The target was a cupin domain-containing protein from Pseudomonadota, annotated as an (S)-ureidoglycine aminohydrolase. Its sequence, which may cover just one domain, was: MKTRIWSGASSAPPLPIAETNASKNEDQTMTITAFGKYTAPKSTPITADLDGWKPVAGTPSMKTWIENKTADGKFLTGFWEAMPGTYHVTYKADELIHLFEGKVTLTEDGTGKTAQFSAGDSFQIDAGFVGTWKTEERIRKIFAIRIA

The starting design was a 72-residue minibinder: QKTDEAKEILRDIAKKLADKGIKYSPSEVLDLLKKDPSAIYNFFKGTDFSPTSLMFYTDEELEEAVRELESQ

Modelled complex:
């Protein structure tokens, strides 16, 4: 009989008390994880800027939903949103991206080479990229990150 | 060592929480990161301390860092 405390954890209050049982992993009985629609992610997003991302122009911000992380921790997948503005970024892992919405200009340090992507585009950024991520229109994307 | 950085960040999380009266061991910090990462990462948003690099460590690396911290 599973009368288990399930927390459909809502948005982030300050750090919860240690006895909180807000784990969603208790229901992982299949090898398939459904993310649902990118327009209404149900998990609480990480609203802090990710490591390697530093604001350099405007007032950029981001939200990250890690919808799945494999048991070995080497593969992270989920949704991401960014508001207009520019980050300097350092990529330490490979990231596959599909844009549902928005527009981004990437500029590589040193070479000055640029690439621009918009809604419907897919692209991959390899570990070692150092440059700027300019969000020109609010981005909503799915991502997959592979950690070596 | 790659785990040295993770170990330092985990220690710093535990210390900063203790400064606010919340006593978590490094093992308890890691458990919370696995169950609800936003609770840790958002707690430090807007401060000069950012633990978000921890999401890019493997579970094995984080577990080793915790073992090292708790063996001291």
């Amino acid at each position: 009989m599973k009368t288990r405390i399930w927390s459909g954890a809502s948005s982030a209050p300050p750090l919860p008390i240690a006895e909180t049982n807000a784990s969603k992993n208790e229901d992982q009985t299949m090898t398939i994880t459904a993310f649902g629609k990118y327009t209404a992610p149900k998990s609480t997003p990480i609203t802090a800027d990710l490591d390697g991302w530093k604001p350099v122009a405007g007032t950029p911000s981001m939200k990250t939903w890690i919808e799945n992380k494999t048991a070995d921790g080497k593969f992270l997948t989920g949704f991401w949103e960014a508001m207009p503005g520019t980050y300097h970024v350092t990529y330490k892992a490979d990231e596959l991206i599909h844009l549902f919405e928005g527009k981004v200009t990437l500029t590589e340090d040193g070479t000055g080479k640029t690439a621009q992507f918009s809604a419907g585009d897919s692209f991959q950024i390899d570990a070692g990229f150092v440059g700027t991520w300019k969000t020109e229109e609010r981005i909503r994307k799915i991502f997959a990150i592979r950690i070596a | 060592q790659k785990t040295d950085e993770a170990k330092e960040i985990l220690r710093d999380i535990a210390k900063k929480l203790a400064d606010k009266g919340i006593k978590y061991s490094p093992s308890e910090v890691l458990d919370l990161l696995k169950k609800d990462p936003s609770a840790i990462y958002n707690f430090f948003k807007g401060t000069d301390f950012s633990p978000t690099s921890l999401m890019f460590y493997t579970d094995e690396e984080l577990e080793e860092a915790v073992r090292e911290l708790e063996s001291q």

The site was made mostly of target loops. The binder's helix 3 lay along target T44 to T47, and its helix 4 continued across target D49, L50 and D51. The start of helix 5 met target K69 and D72, while residues earlier in the binder reached target L15, P16 and A18. All structures and effects here were computational, with each outcome decided by a prediction and none by an assay. Mutations always refer to the binder, and each variant was built on, and compared with, the running best.

The K35->L variant was predicted to leave the binder about as able to bind the target. Position 35, in helix 2, made no steady contact as either lysine or leucine. A hydrophobic side chain generally helps when it can be buried, and this one apparently found nowhere to go. The starting design remained the running best.

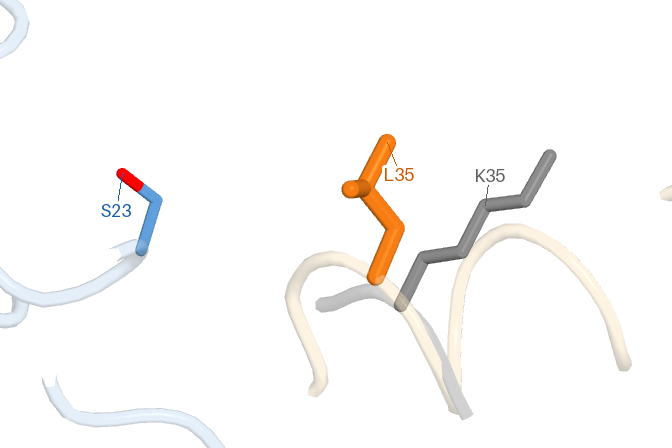
K35->L near target S23, with the old side chain in gray, the new one in orange and the target in blue. Throughout, dashed lines are the polar contacts of just the one model drawn; the text counts only contacts that most of the models share.

I'd call M55->S a predicted loser for binding the target. The methionine, in helix 4, had packed against target L50. Serine gave up that contact, and although its backbone hydrogen-bonded to target K69, binder T52 lost its bond to the backbone of target D49 and binder F56 came off target D51. The likely trouble was that a small polar side chain could not cover the hydrophobic surface that a long, flexible methionine had reached. M55 stayed.

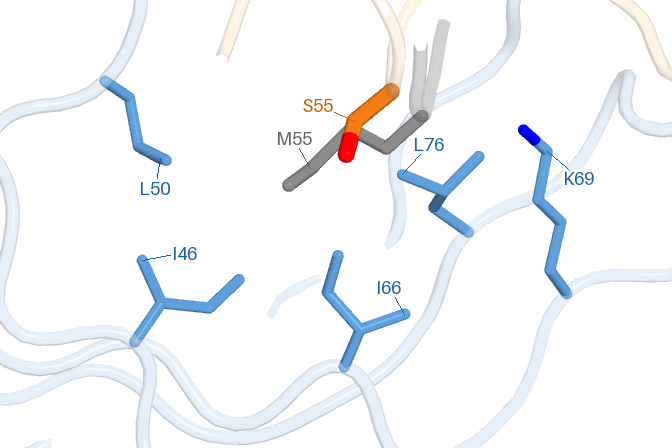
M55->S with target I46, L50, I66, K69 and L76.

With Y41->W + F56->Y in place, modelled binding was far weaker than for the running best. The tryptophan in helix 3 still packed on target I46, as the tyrosine had. In helix 4, however, F56 had rested on target D51 and I147, whereas Y56 lay against target A93. The binder shifted, separating its S38 from target I46 and breaking the bond from its T52 to target D49. Extra bulk at 41 or a hydroxyl in hydrophobic surroundings at 56 could each have been responsible. Both were dropped.

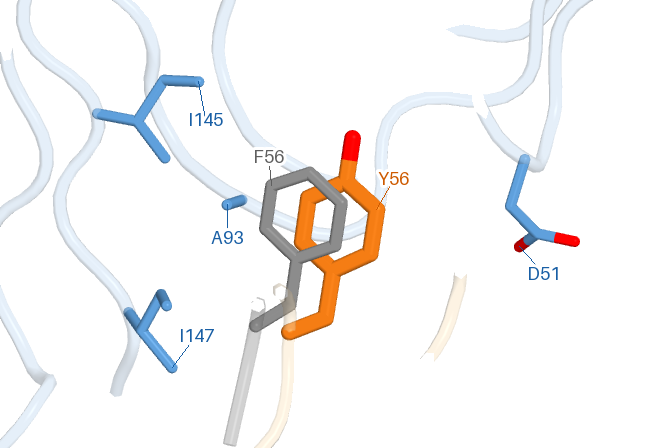
F56->Y with target D51, A93, I145 and I147.

The Y24->F variant was expected to bind about as well as the running best. This loop tyrosine had hydrogen-bonded to the backbone of target P16 and A18. Phenylalanine, lacking the hydroxyl, made no steady contact, and the binder settled a little differently or more. Those bonds therefore seemed to be worth little overall, perhaps because water could satisfy the same groups. The mutation was not kept.

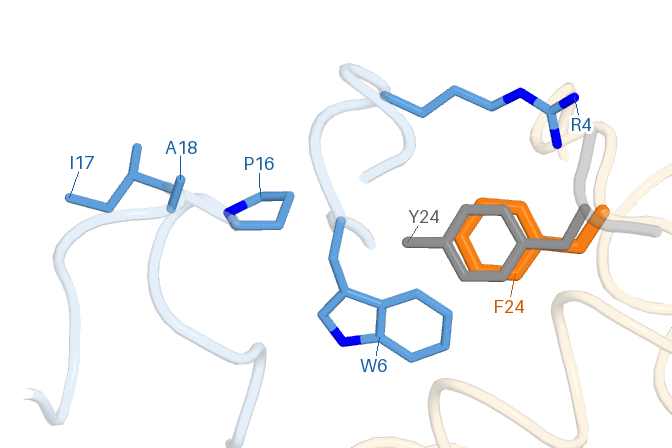
Y24->F with target R4, W6, P16, I17 and A18.

I'd call Y24->L + Y57->F neutral for predicted binding. Leucine also gave up the bonds to target P16 and A18. In the loop after helix 4, Y57 had only grazed target K69 and G73, while F57 hydrogen-bonded to K69 through its own backbone. Binder M55 gained packing on target I66, but the binder's T52 bond to target D49 and its F56 contact with target D51 disappeared. Those same losses had accompanied M55->S, so they were probably not what hurt that variant. The running best was unchanged.

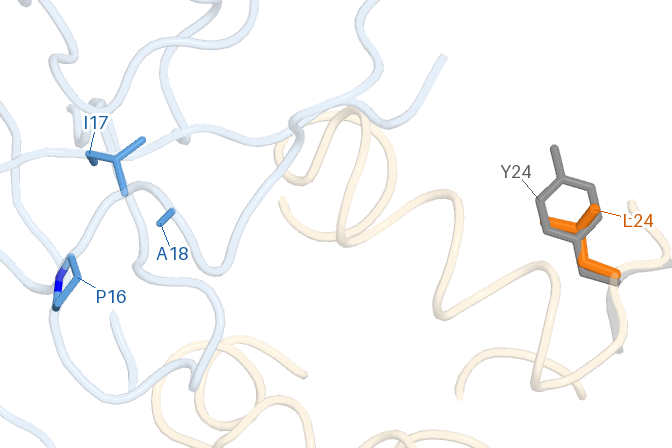
Y24->L with target P16, I17 and A18.

With T52->F in place, computed binding was much weaker than for the running best. The threonine, in helix 4, had packed on target L50 while hydrogen-bonding to the backbone of target D49 and D51. Phenylalanine packed on target I46, L50 and D51, but its ring could make neither bond, and the binder moved. Binder M55 traded target L50 for I66, and binder T58 picked up target D72. Meanwhile binder F56 left target D51, and the salt bridge from binder D59 to target K69 broke. I inferred that this spot suited a small polar residue and that the ring pushed its neighbors out of register. T52 stayed.

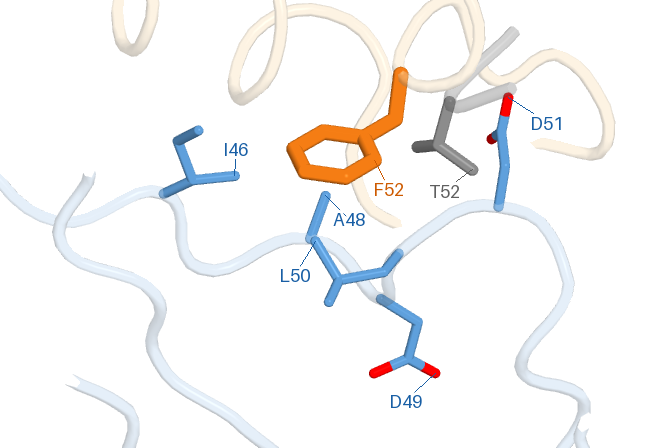
T52->F with target I46, A48, D49, L50 and D51.

The K34->H + N42->I variant was predicted to leave the binder far less able to bind, and it could not be placed on the target with confidence. K34, in helix 2, had made no steady contact. N42, in helix 3, had packed on target I46 and hydrogen-bonded to the backbone of target P45 and T47, as well as to the T47 side chain. An asparagine amide can both donate and accept hydrogen bonds, while an isoleucine side chain can do neither. That made N42->I the likelier cause, though it was never tested alone. Neither mutation was kept.

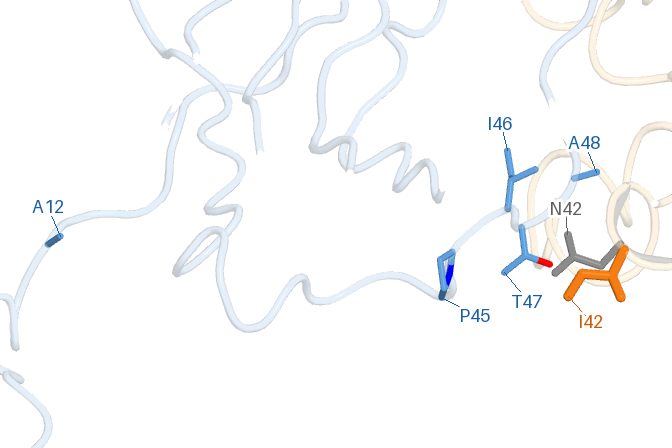
N42->I with target A12, P45, I46, T47 and A48.

I'd call A39->L + Y41->W a heavy loser for modelled binding. Both positions lay in helix 3. A39 had packed on target P16, but the larger leucine found no steady partner, and W41 again remained on target I46. As the binder shifted, its S38 exchanged packing on target I46 for a bond to the backbone of target T44, and its M55 reached target L76. The contacts of binder T52 with target D49 and binder F56 with target D51 were lost again. Tryptophan at 41 had now appeared in two poor variants, which made it suspect without isolating it. This pair was discarded.

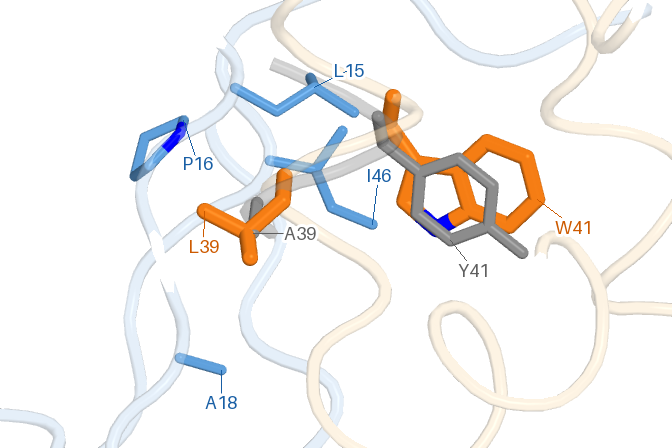
Y41->W and A39->L with target L15, P16, A18 and I46.

With A39->P + D59->T in place, predicted binding was stronger than for the running best. Proline, near the start of helix 3, lost the alanine's contact with target P16. At the start of helix 5, D59 had formed a salt bridge with target K69, along with packing and a backbone-to-backbone bond at target D72. Threonine surrendered the salt bridge, kept the D72 contacts and added hydrogen bonds to the backbone of target A71, D72 and G73. A neutral hydroxyl may have suited this turn better than a negative charge beside target D72, while proline may have stiffened the start of its helix. The credit could not be divided.

Elsewhere, binder S38 gained a bond to the backbone of target T44 and binder M55 packed on target L76, while the binder's T52 bond to target D49 and F56 contact with target D51 went. All of these changes had also occurred with A39->L + Y41->W, so they did not explain the gain by themselves. Both mutations were carried forward in the new running best.

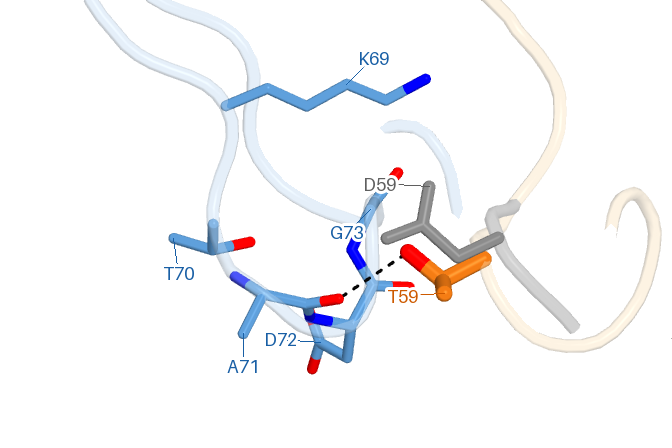
D59->T with target K69, T70, A71, D72 and G73.

The K23->P variant was expected to be just as able to bind the target. Neither residue at this loop position made steady contact. Proline restricts the backbone, but any stiffening here brought no evident benefit, and K23 stayed.

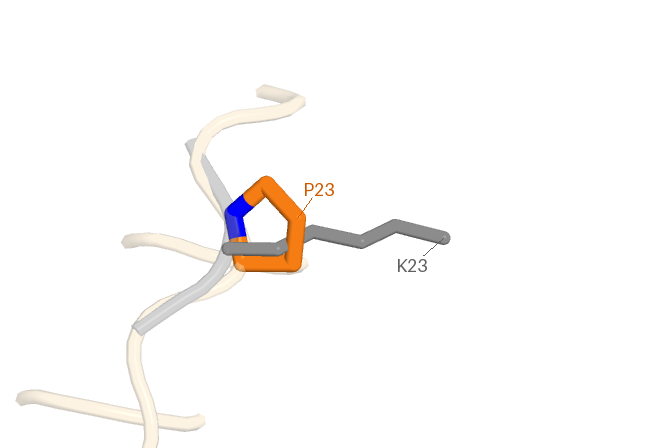
K23->P, with the old binder laid onto the new pose and no target residue close enough to draw.

I'd call S50->N a predicted winner for binding the target. The serine, in the loop leading into helix 4, had only brushed target D49. Asparagine hydrogen-bonded to the backbone of D49 and packed on target D51, and binder F56 gained packing on target I145. The longer side chain plausibly spanned a gap that serine could not, engaging the stretch of backbone that binder T52 had released. As a single mutation, it could take the credit, and it joined P39 and T59 in the running best.

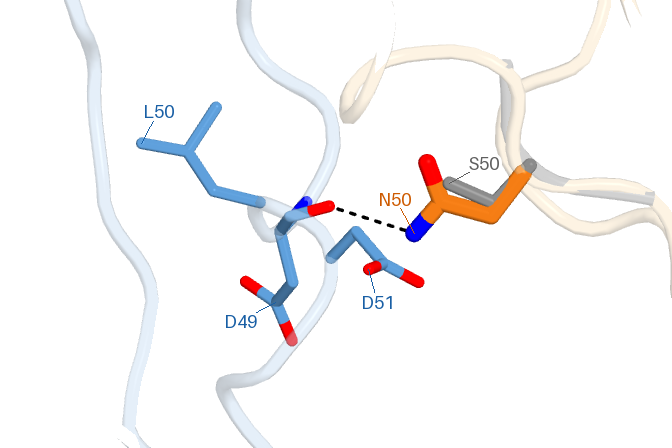
S50->N with target D49, L50 and D51, the old binder laid onto the new pose.

With Y24->L in place, computed binding was about the same as for the running best. By now the tyrosine had no steady contact with the target, and leucine made none either. This agreed with the earlier changes at 24, and the mutation was not adopted.

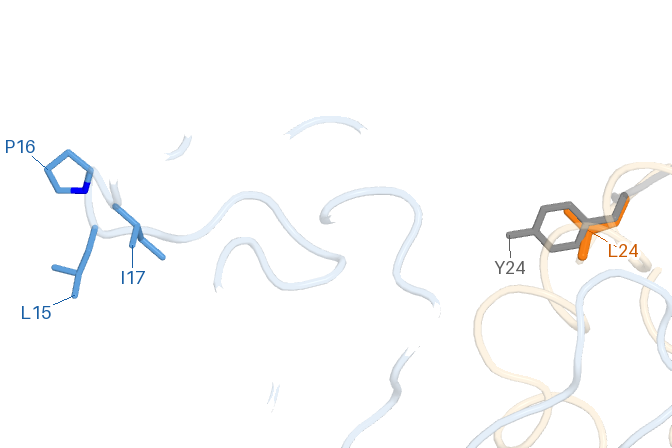
Y24->L with target L15, P16 and I17.

The Y41->F + Y57->F variant was predicted to bind about equally well. F41 kept the packing on target I46, and F57 kept the bond that its backbone now made to target K69. Binder L17 also regained contact with target L15. Neither tyrosine hydroxyl seemed necessary, as one would expect when the contacts came from a ring and a backbone. The running best kept both tyrosines.

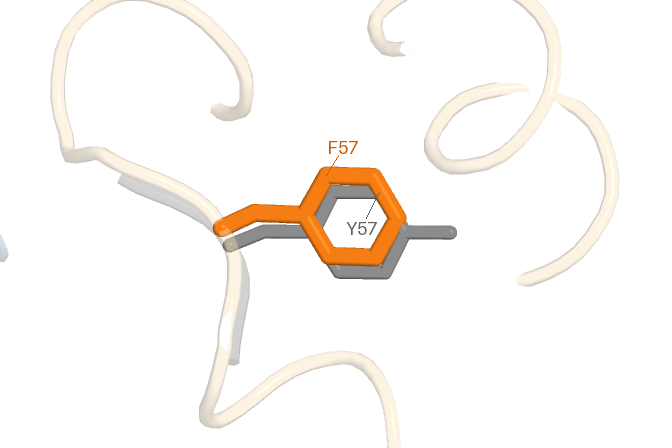
Y57->F, with no target residue near enough to be shown.

I'd call K34->R neutral for modelled binding. This helix 2 position kept its positive charge and still made no steady contact. The result fitted the suspicion that N42->I had caused the earlier collapse, although arginine was no direct test of histidine. K34 was retained.

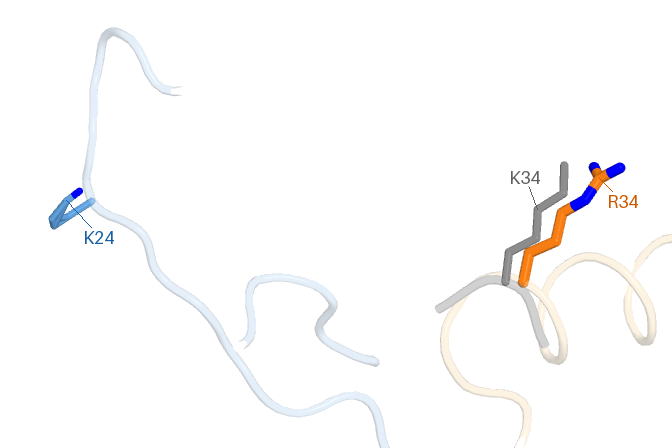
K34->R near target K24.

With S38->A in place, expected binding was about level with the running best. The serine, in helix 3, had packed on target T44 and I46 and hydrogen-bonded to their backbone. Alanine kept the packing and lost the bonds, and the binder shifted. A close fit from a small residue apparently mattered more than the hydroxyl. S38 stayed.

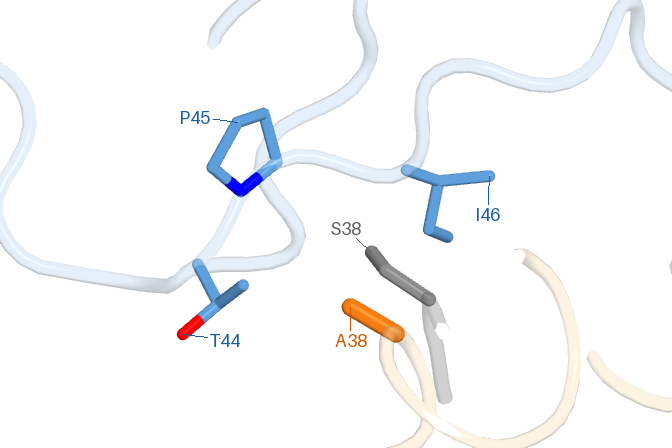
S38->A with target T44, P45 and I46.

The K23->P variant, tried on the running best that now included N50, was again predicted to be just as able to bind. The loop position still had no steady contact. Binder F43 gained packing on target P13 and binder S38 lost its bond to the backbone of target I46, with no clear net effect. The mutation was left out.

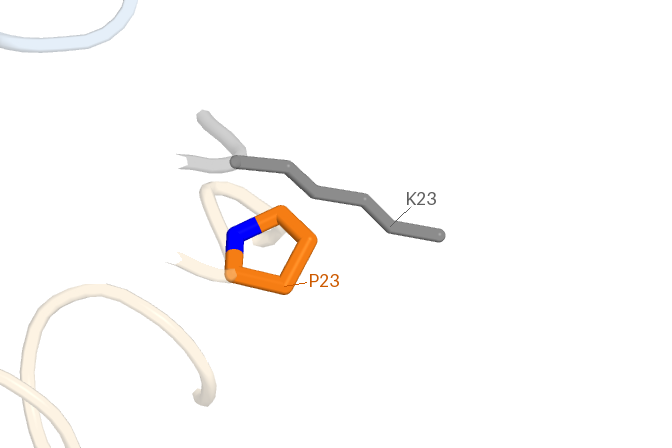
K23->P, with no target residue within drawing range.

The overall best design carried A39->P + S50->N + D59->T. It was predicted to bind far better than the starting design, with a confidently modelled interface. Its sequence was: QKTDEAKEILRDIAKKLADKGIKYSPSEVLDLLKKDPSPIYNFFKGTDFNPTSLMFYTTEELEEAVRELESQ

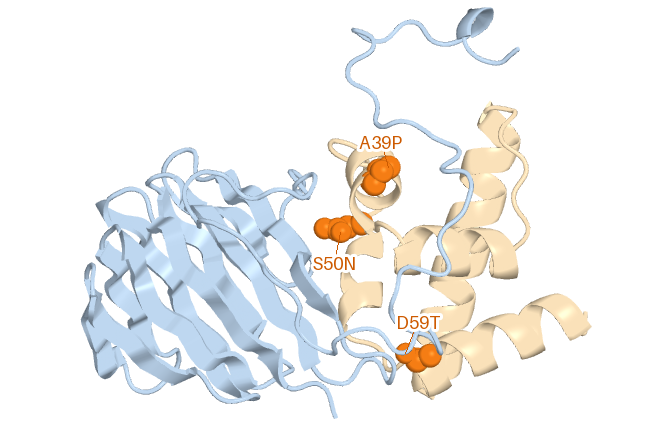
The whole final complex, with the target in pale blue, the binder in pale orange and the side chains that differ from the start as orange spheres.

Taken together, the predictions favored a binder that met the exposed backbone of the target's loops with compact polar side chains. Binder N42 bonded to target P45 and T47, with binder K45 also engaging T47. Binder N50 and T52 bonded to target D49 and D51, respectively, and binder T59 to the turn from target A71 to G73. Of the retained mutations, only N50 was shown to help on its own, since T59 arrived with P39.

Around those bonds, the predictions favored hydrophobic packing of the right size. That meant a long nonpolar side chain at binder 55 against target I66 and L76, and phenylalanine at binder 56 against target I145 and I147. Target I46 accepted tyrosine or phenylalanine at binder 41, with serine or alanine nearby at binder 38. The substitutions tried at binder 23, 24, 35 and 57 made little difference, as did arginine at 34, and the starting salt bridge to target K69 could be given up.

The clearest things to avoid, by these predictions, were a bulky ring at binder 52 and a small polar residue at 55. Isoleucine at 42 and tryptophan at 41 also looked risky, as did leucine at 39, tyrosine at 56 and, less plausibly, histidine at 34, though each was seen only alongside another mutation.